Our target is a DUF3168 domain-containing protein from Betaproteobacteria, or possibly just one domain of it. The site was a helix near its C-terminus, together with a short stretch of strand near its N-terminus, and the binder was a nanobody. Every structure and binding effect here was predicted by computer, and none was measured at the bench.

The target sequence: MADPLAWEMALTRAEFLRLLPVAVGDAPFRIDGDGIVSNGGPPPWRIRLEDRPPRAFGPVGIPVLAVTLEVDADGAARDAFIARFLLGYQRAGG

The starting nanobody: QVQLVESGGGLVQAGGSLRLSCTASGRTSSLFLAAWFRQAPGKEREFLATVNWNAGYTYYMDSVKGRFTISRDKGKNTVYLQMDSLKPEDTAVYYCTAIVTDEGLKMYWGQGTQVTVSS

Folding the sequences together gives this model.
Amino acid sequence: MADPLAWEMALTRAEFLRLLPVAVGDAPFRIDGDGIVSNGGPPPWRIRLEDRPPRAFGPVGIPVLAVTLEVDADGAARDAFIARFLLGYQRAGG
Amino acid sequence: QVQLVESGGGLVQAGGSLRLSCTASGRTSSLFLAAWFRQAPGKEREFLATVNWNAGYTYYMDSVKGRFTISRDKGKNTVYLQMDSLKPEDTAVYYCTAIVTDEGLKMYWGQGTQVTVSS
Repeated sequence: MADPLAWEMALTRAEFLRLLPVAVGDAPFRIDGDGIVSNGGPPPWRIRLEDRPPRAFGPVGIPVLAVTLEVDADGAARDAFIARFLLGYQRAGG
Repeated sequence: QVQLVESGGGLVQAGGSLRLSCTASGRTSSLFLAAWFRQAPGKEREFLATVNWNAGYTYYMDSVKGRFTISRDKGKNTVYLQMDSLKPEDTAVYYCTAIVTDEGLKMYWGQGTQVTVSS
């Protein structure tokens, strides 16, 4: 059982979902409430999202989205998925 | 903050070899992964290989498996990419990345180093 990886992202749920297909290499997935599950692999994965209170930045709030990622793969393949996944959100953010 | 500096790129003939280096500095105590990507002209950035910083596990994409070797030296905060049997198709800007965990997952990039493989 792979350990879940959890962190916070400074983007909205809608923005996260818009970028997700590229981040997972156009692998198909389904959305089930706060959960997102790959339709197979390689590797199979699942994500859970939680909207958090925005972080204050003067008069505006910065969105905070908690992300939990599980990748059903051995350590090396899991690490590769994580690196490729994060690339998908770097291209959008900057 | 983590800063990454690549070196070792250049011009090489097909069949030749190059060794890229990437040295990390700054807040490096929570390095989790190091990886190499490349971007050829007119193409999207391509993942090549990763090494788990503490455990040393490596992973390679099929396009480079058997030709490229990723490694790291924890004492020097340096990751390497040994590239053998180079082909003109390997011509690209090569980027080092580091993923750290100390304030969530953060991905840092080097400036890139040009590798040109002539036929």

Residues are numbered straight along each chain, with no antibody scheme. The target's helix ran from G75 to Q90, with alanines and larger hydrophobic residues around the charged R78, D79 and R84, and the strand supplied L5 to E8. The nanobody met the start of the helix with CDR2, the middle with CDR1, and the far end with CDR3, while framework residues F37, R45, F47 and W109 lay alongside. All substitutions were in the nanobody. Each round was compared with the reference, the best design up to that point.

We begin with M107A, which was predicted to diminish binding sharply. This CDR3 methionine had rested against the target's L86 and Q90, and with alanine there was no reliable model of the complex. A methyl group probably could not span the gap that the long, flexible side chain had filled.

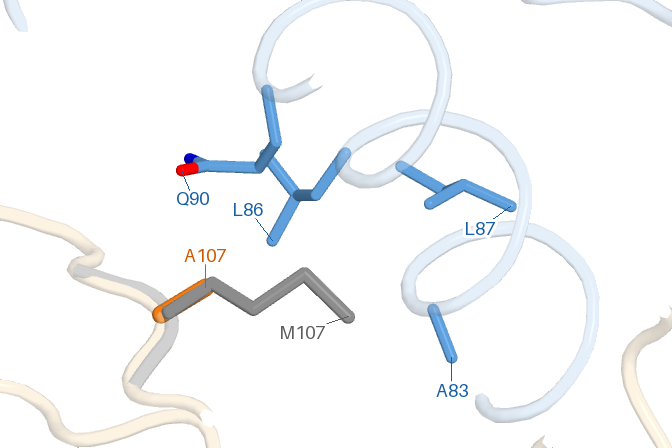
M107A, overlaid on the earlier pose near target A83, L86, L87 and Q90, with the old side chain gray, the new one orange and target residues blue. The close-ups each come from a single predicted structure, whose polar contacts are dashed; the description keeps to bonds found in a majority of the models.

In round 2, L33D/Y59M came out far behind in the prediction. L33, in CDR1, had touched target D79 and I82, and Y59, in CDR2, had covered A76, A77 and A80. The variant found no dependable binding position. An aspartate beside D79 would invite repulsion, and methionine lacks a flat ring, so either could have been responsible.

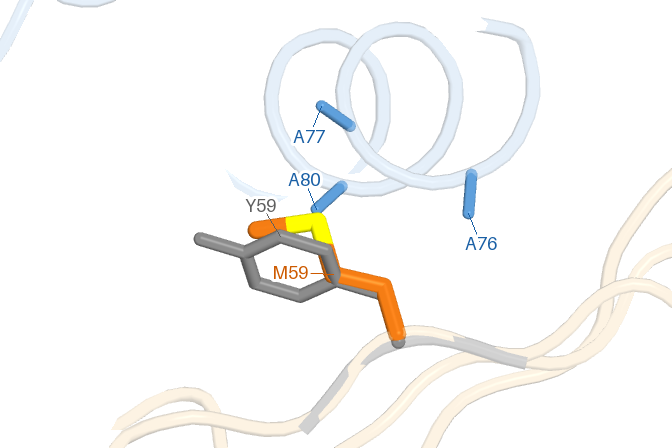
Y59M, overlaid on the earlier pose near target A76, A77 and A80.

Round 3, L105H, underperformed badly in silico. The CDR3 leucine had nestled among target L5, W7 and L86, where strand meets helix. The histidine version could not be placed with confidence, which suggests that a polar ring suited this greasy corner poorly.

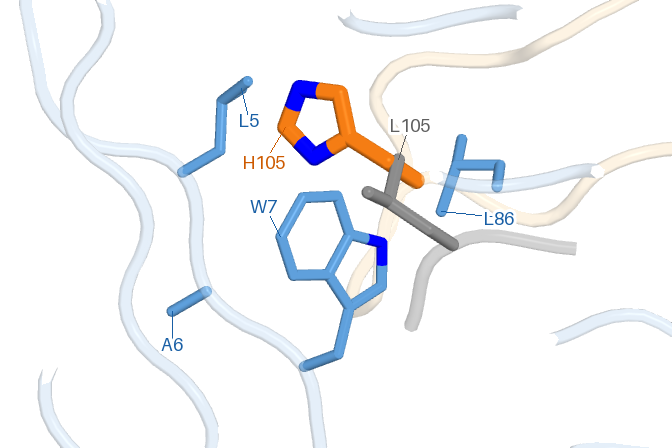
L105H with target L5, A6, W7 and L86.

Next came N52I, predicted to impair binding severely. The asparagine, in CDR2, had hydrogen-bonded to target D79. Isoleucine is similar in size but has no side-chain donor, and losing that bond may explain why the pose became uncertain.

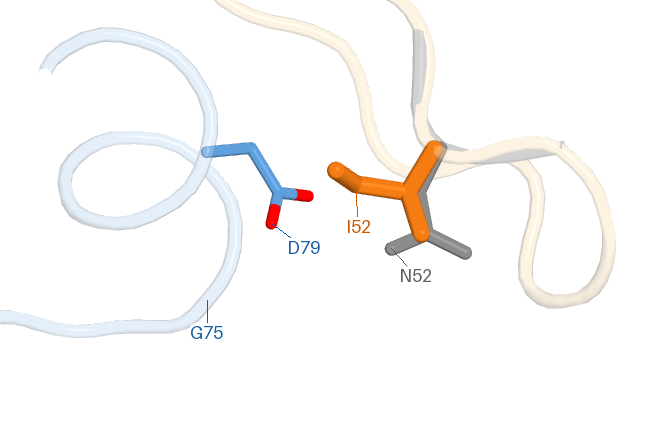
N52I, overlaid on the earlier pose near target G75 and D79.

In round 5, Y57R was predicted to boost binding greatly. The CDR2 tyrosine had lain over target G75 and A76. Arginine kept those contacts and added a salt bridge to D79, so the likely benefit was a stem that covered the same surface and a positive tip that reached the acid. This design became the reference.

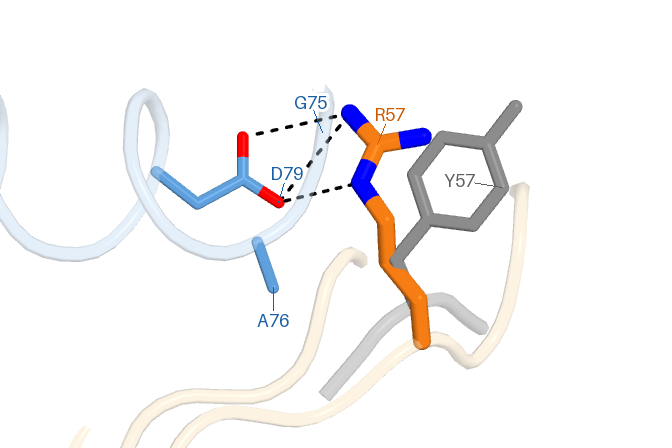
Y57R with target G75, A76 and D79.

Round 6 combined N52Y/Y59F, and the pair was predicted to be very harmful. It replaced the asparagine bonded to target D79 with a bulky ring, and removed the hydroxyl from the tyrosine over the alanines. No trustworthy pose emerged. Given round 4, position 52 was the natural suspect, though this round could not separate the two.

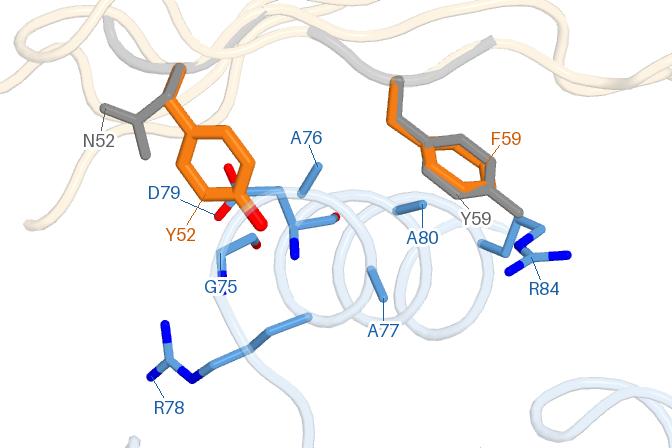
N52Y/Y59F, overlaid on the earlier pose near target G75 to A80 and R84.

L33H/L105M, in round 7, also fell far behind in the prediction. One leucine had sat against target D79 and I82, the other against L5, W7 and L86, and without them the placement was unresolved. Histidine's polarity or methionine's different shape could each have spoiled a close fit.

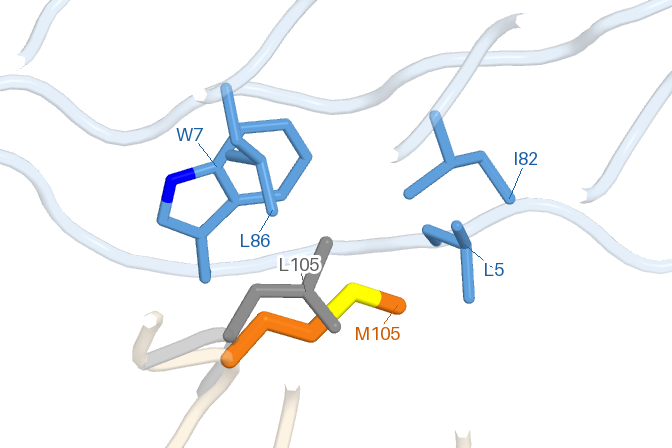
L105M with target L5, W7, I82 and L86.

Round 8 brought F32M/L33Y, which was predicted to weaken binding drastically. These CDR1 neighbors had shared the target's I82, and the variant had no convincing pose. Taking a ring from one position and adding one at the next perhaps reshaped the surface around that isoleucine too much.

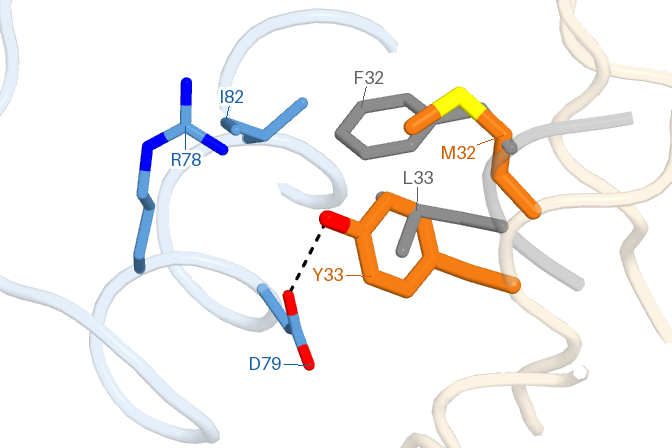
F32M/L33Y with target R78, D79 and I82.

With I99P, in round 9, the design underperformed by a wide margin in silico. I99, at the base of CDR3, had contacted target A83 and L86, and the proline version could not be positioned reliably. Proline offers less hydrophobic reach, lacks a backbone NH and restricts the chain, so it may have disturbed both the contact and the loop.

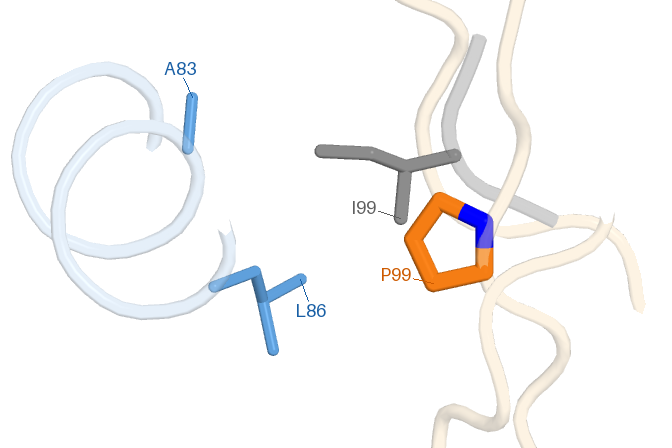
I99P with target A83 and L86.

Round 10, F32Y/L105I, was predicted to impair binding heavily. Yet Y32 stayed against target I82 and gained hydrogen bonds to R78 and D79, while I105 kept the leucine's partners. The visible loss was the contact between binder L33 and I82, which hardly explains so large a drop. Extra hydrogen bonds did not guarantee a better prediction.

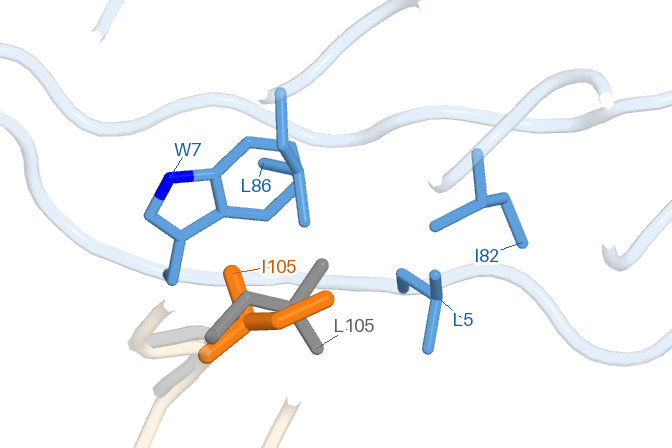
L105I with target L5, W7, I82 and L86.

In round 11, T58I/Y59F outperformed the reference in silico. Position 58 only grazed target A76 before and after, and F59 covered A76, A77 and A80 as tyrosine had, so the contacts offered no clear explanation. A fully nonpolar ring may have suited the alanines, or isoleucine may have steadied the binder's own strand. Both substitutions were carried forward. Since Y59F had also appeared in round 6, suspicion there fell further on N52Y.

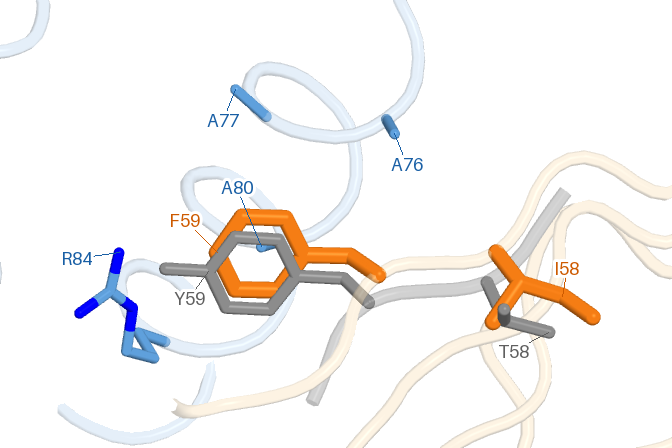
T58I/Y59F with target A76, A77, A80 and R84.

Round 12, T101K/E103T, was predicted to improve binding. Neither CDR3 position had made a lasting contact before. Now K101 lay against target L5 and hydrogen-bonded to the backbone of A6, while T103 formed a main-chain hydrogen bond with E8. Binder F32 also reached L5, as L105 let go of it. The loop seemed to have settled along the target's strand, perhaps helped by removing a negative charge near E8. The credit belonged to the pair, and both entered the reference.

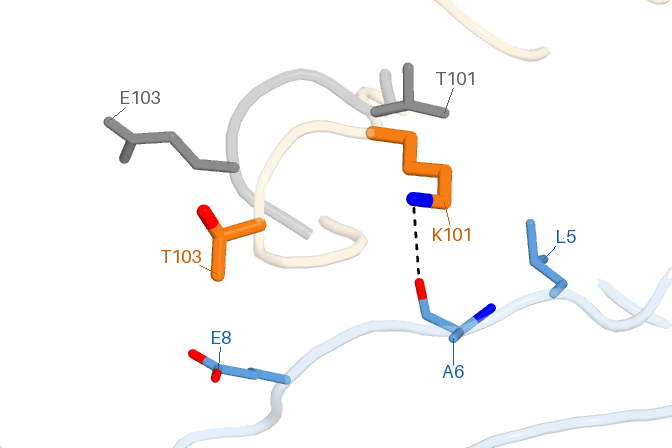
T101K/E103T with target L5, A6 and E8.

R57P, in round 13, was predicted to diminish binding steeply. In the reference, the arginine covered target G75 and A76, hydrogen-bonded to the G75 backbone and held its salt bridge to D79, despite the like charge of R78 nearby. Proline could supply neither polar interaction and may have bent CDR2, and the model no longer settled on a pose.

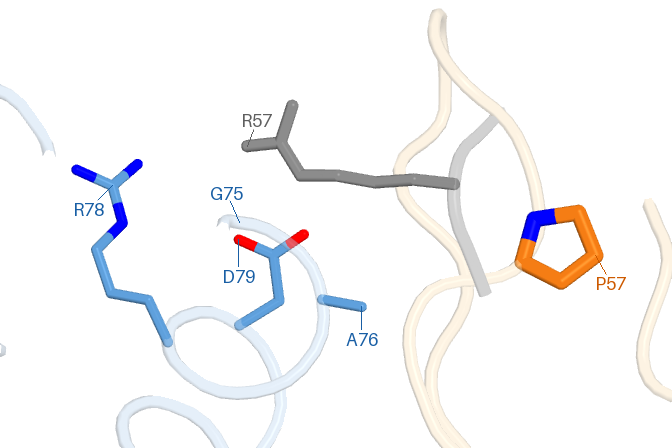
R57P, overlaid on the earlier pose near target G75, A76, R78 and D79.

In round 14, I58P/L105F came out a long way behind in the prediction. P58 still only brushed target A76, and F105 still met W7 and L86. Elsewhere, binder W109 gained a contact with Q90, but F32 lost L5, L33 lost I82 and F47 lost A83. A larger ring or a constrained backbone may have shifted the nanobody on its site.

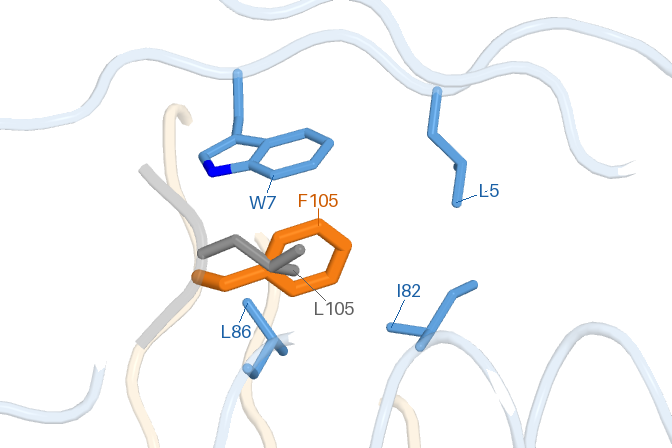
L105F with target L5, W7, I82 and L86.

Round 15, L33V/T50I, was predicted to be strongly harmful, and left the binding position in doubt. L33 had touched target D79 and I82, and T50, in CDR2, had touched D79 and A80. Valine may have been too short, or isoleucine too bulky and nonpolar beside the acid.

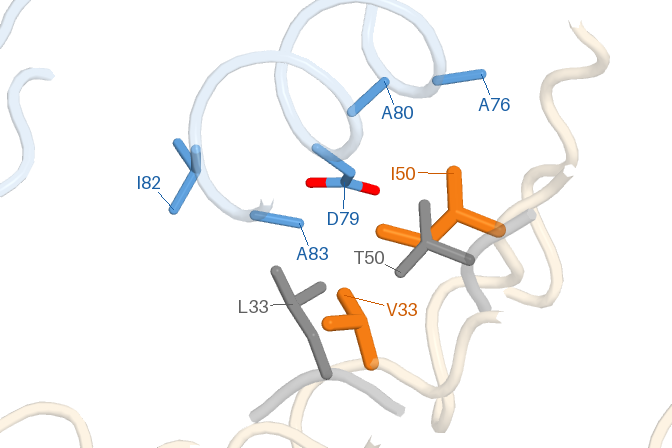
L33V/T50I with target A76, D79, A80, I82 and A83.

Round 16 paired L33F/F59Y, and it underperformed markedly in silico, with no secure pose. It put a ring where leucine had met target D79 and I82, and restored the hydroxyl over A76, A77 and A80. Earlier references had bound in the models with Y59, so crowding at 33 seemed the likelier cause, although it was not isolated.

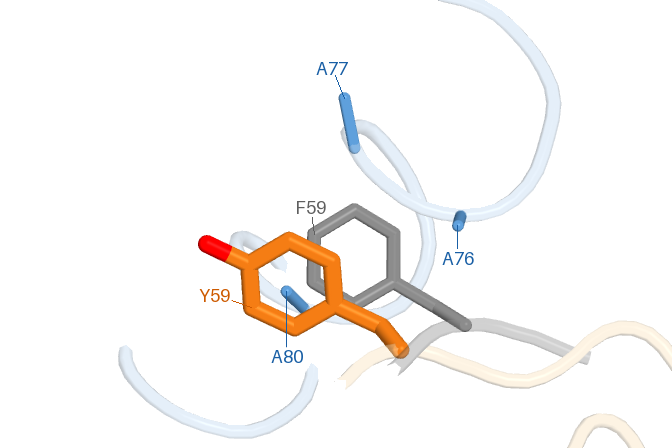
F59Y with target A76, A77 and A80.

L33I, in round 17, was predicted to be harmless but no help. Isoleucine kept the contacts with target D79 and I82, although binder T50 lost touch with A80. An aliphatic side chain of the same size apparently served about as well, and the reference kept its leucine.

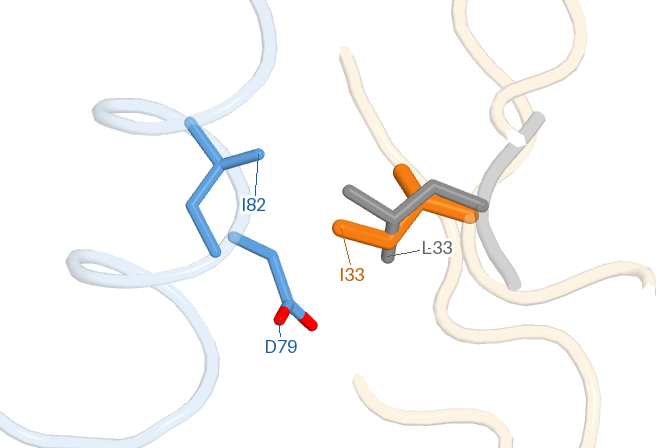
L33I with target D79 and I82.

In round 18, N52R/G104S came out behind in the prediction. R52 traded the hydrogen bond to target D79 for a salt bridge, but brought its charge close to R78. Position 104, in CDR3, stayed at the fringe of W7 and E8. With binder R57 already on D79, another arginine may have crowded the spot with positive charge, or losing glycine may have strained the loop.

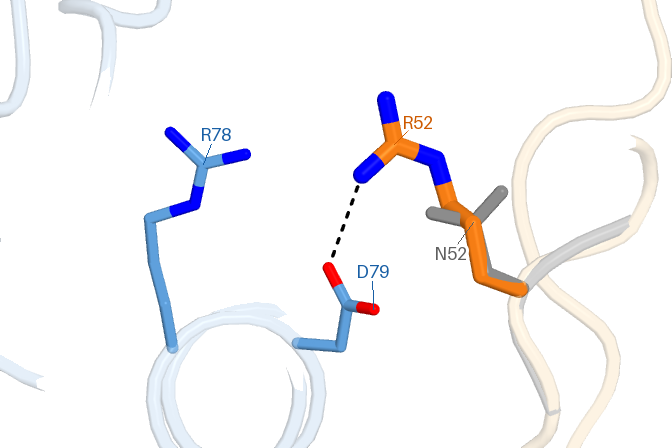
N52R with target R78 and D79.

The best design overall was therefore the one from round 12, carrying Y57R/T58I/Y59F/T101K/E103T. It far outperformed the start in silico, and its interface was modelled with confidence.

The final sequence: QVQLVESGGGLVQAGGSLRLSCTASGRTSSLFLAAWFRQAPGKEREFLATVNWNAGRIFYMDSVKGRFTISRDKGKNTVYLQMDSLKPEDTAVYYCTAIVKDTGLKMYWGQGTQVTVSS

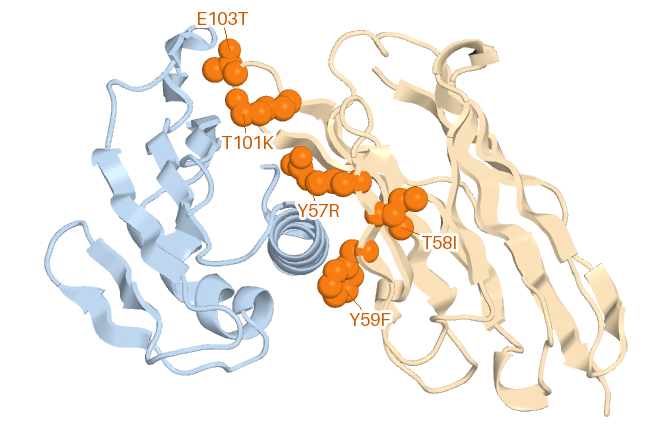
The final complex, with the target pale blue, the binder pale orange and the side chains that differ from the start as orange spheres.

So what does this target want from a binder? Around its D79, the predictions favor a compact hydrogen-bond donor at binder position 52 and an arginine at 57, with T50 alongside. Over its alanines they favor a flat ring at 59, best as F59 together with I58. Its hydrophobic surface calls for F32 and leucine or isoleucine at 33 against I82, I99 against A83 and L86, L105 against W7 and L86, and the long M107 against L86 and Q90. Framework residues F37, F47 and W109 complete the cover, though they were never varied. Along the target's strand, the predictions favor K101 and T103 together, bonding to the backbone.

They disfavor proline at 57 or 99, a short side chain at 107, histidine at 105 and isoleucine at 52. On the weaker evidence of paired substitutions, they also discourage changing the size or polarity of 33, reshaping 105, and putting a ring or a second arginine at 52.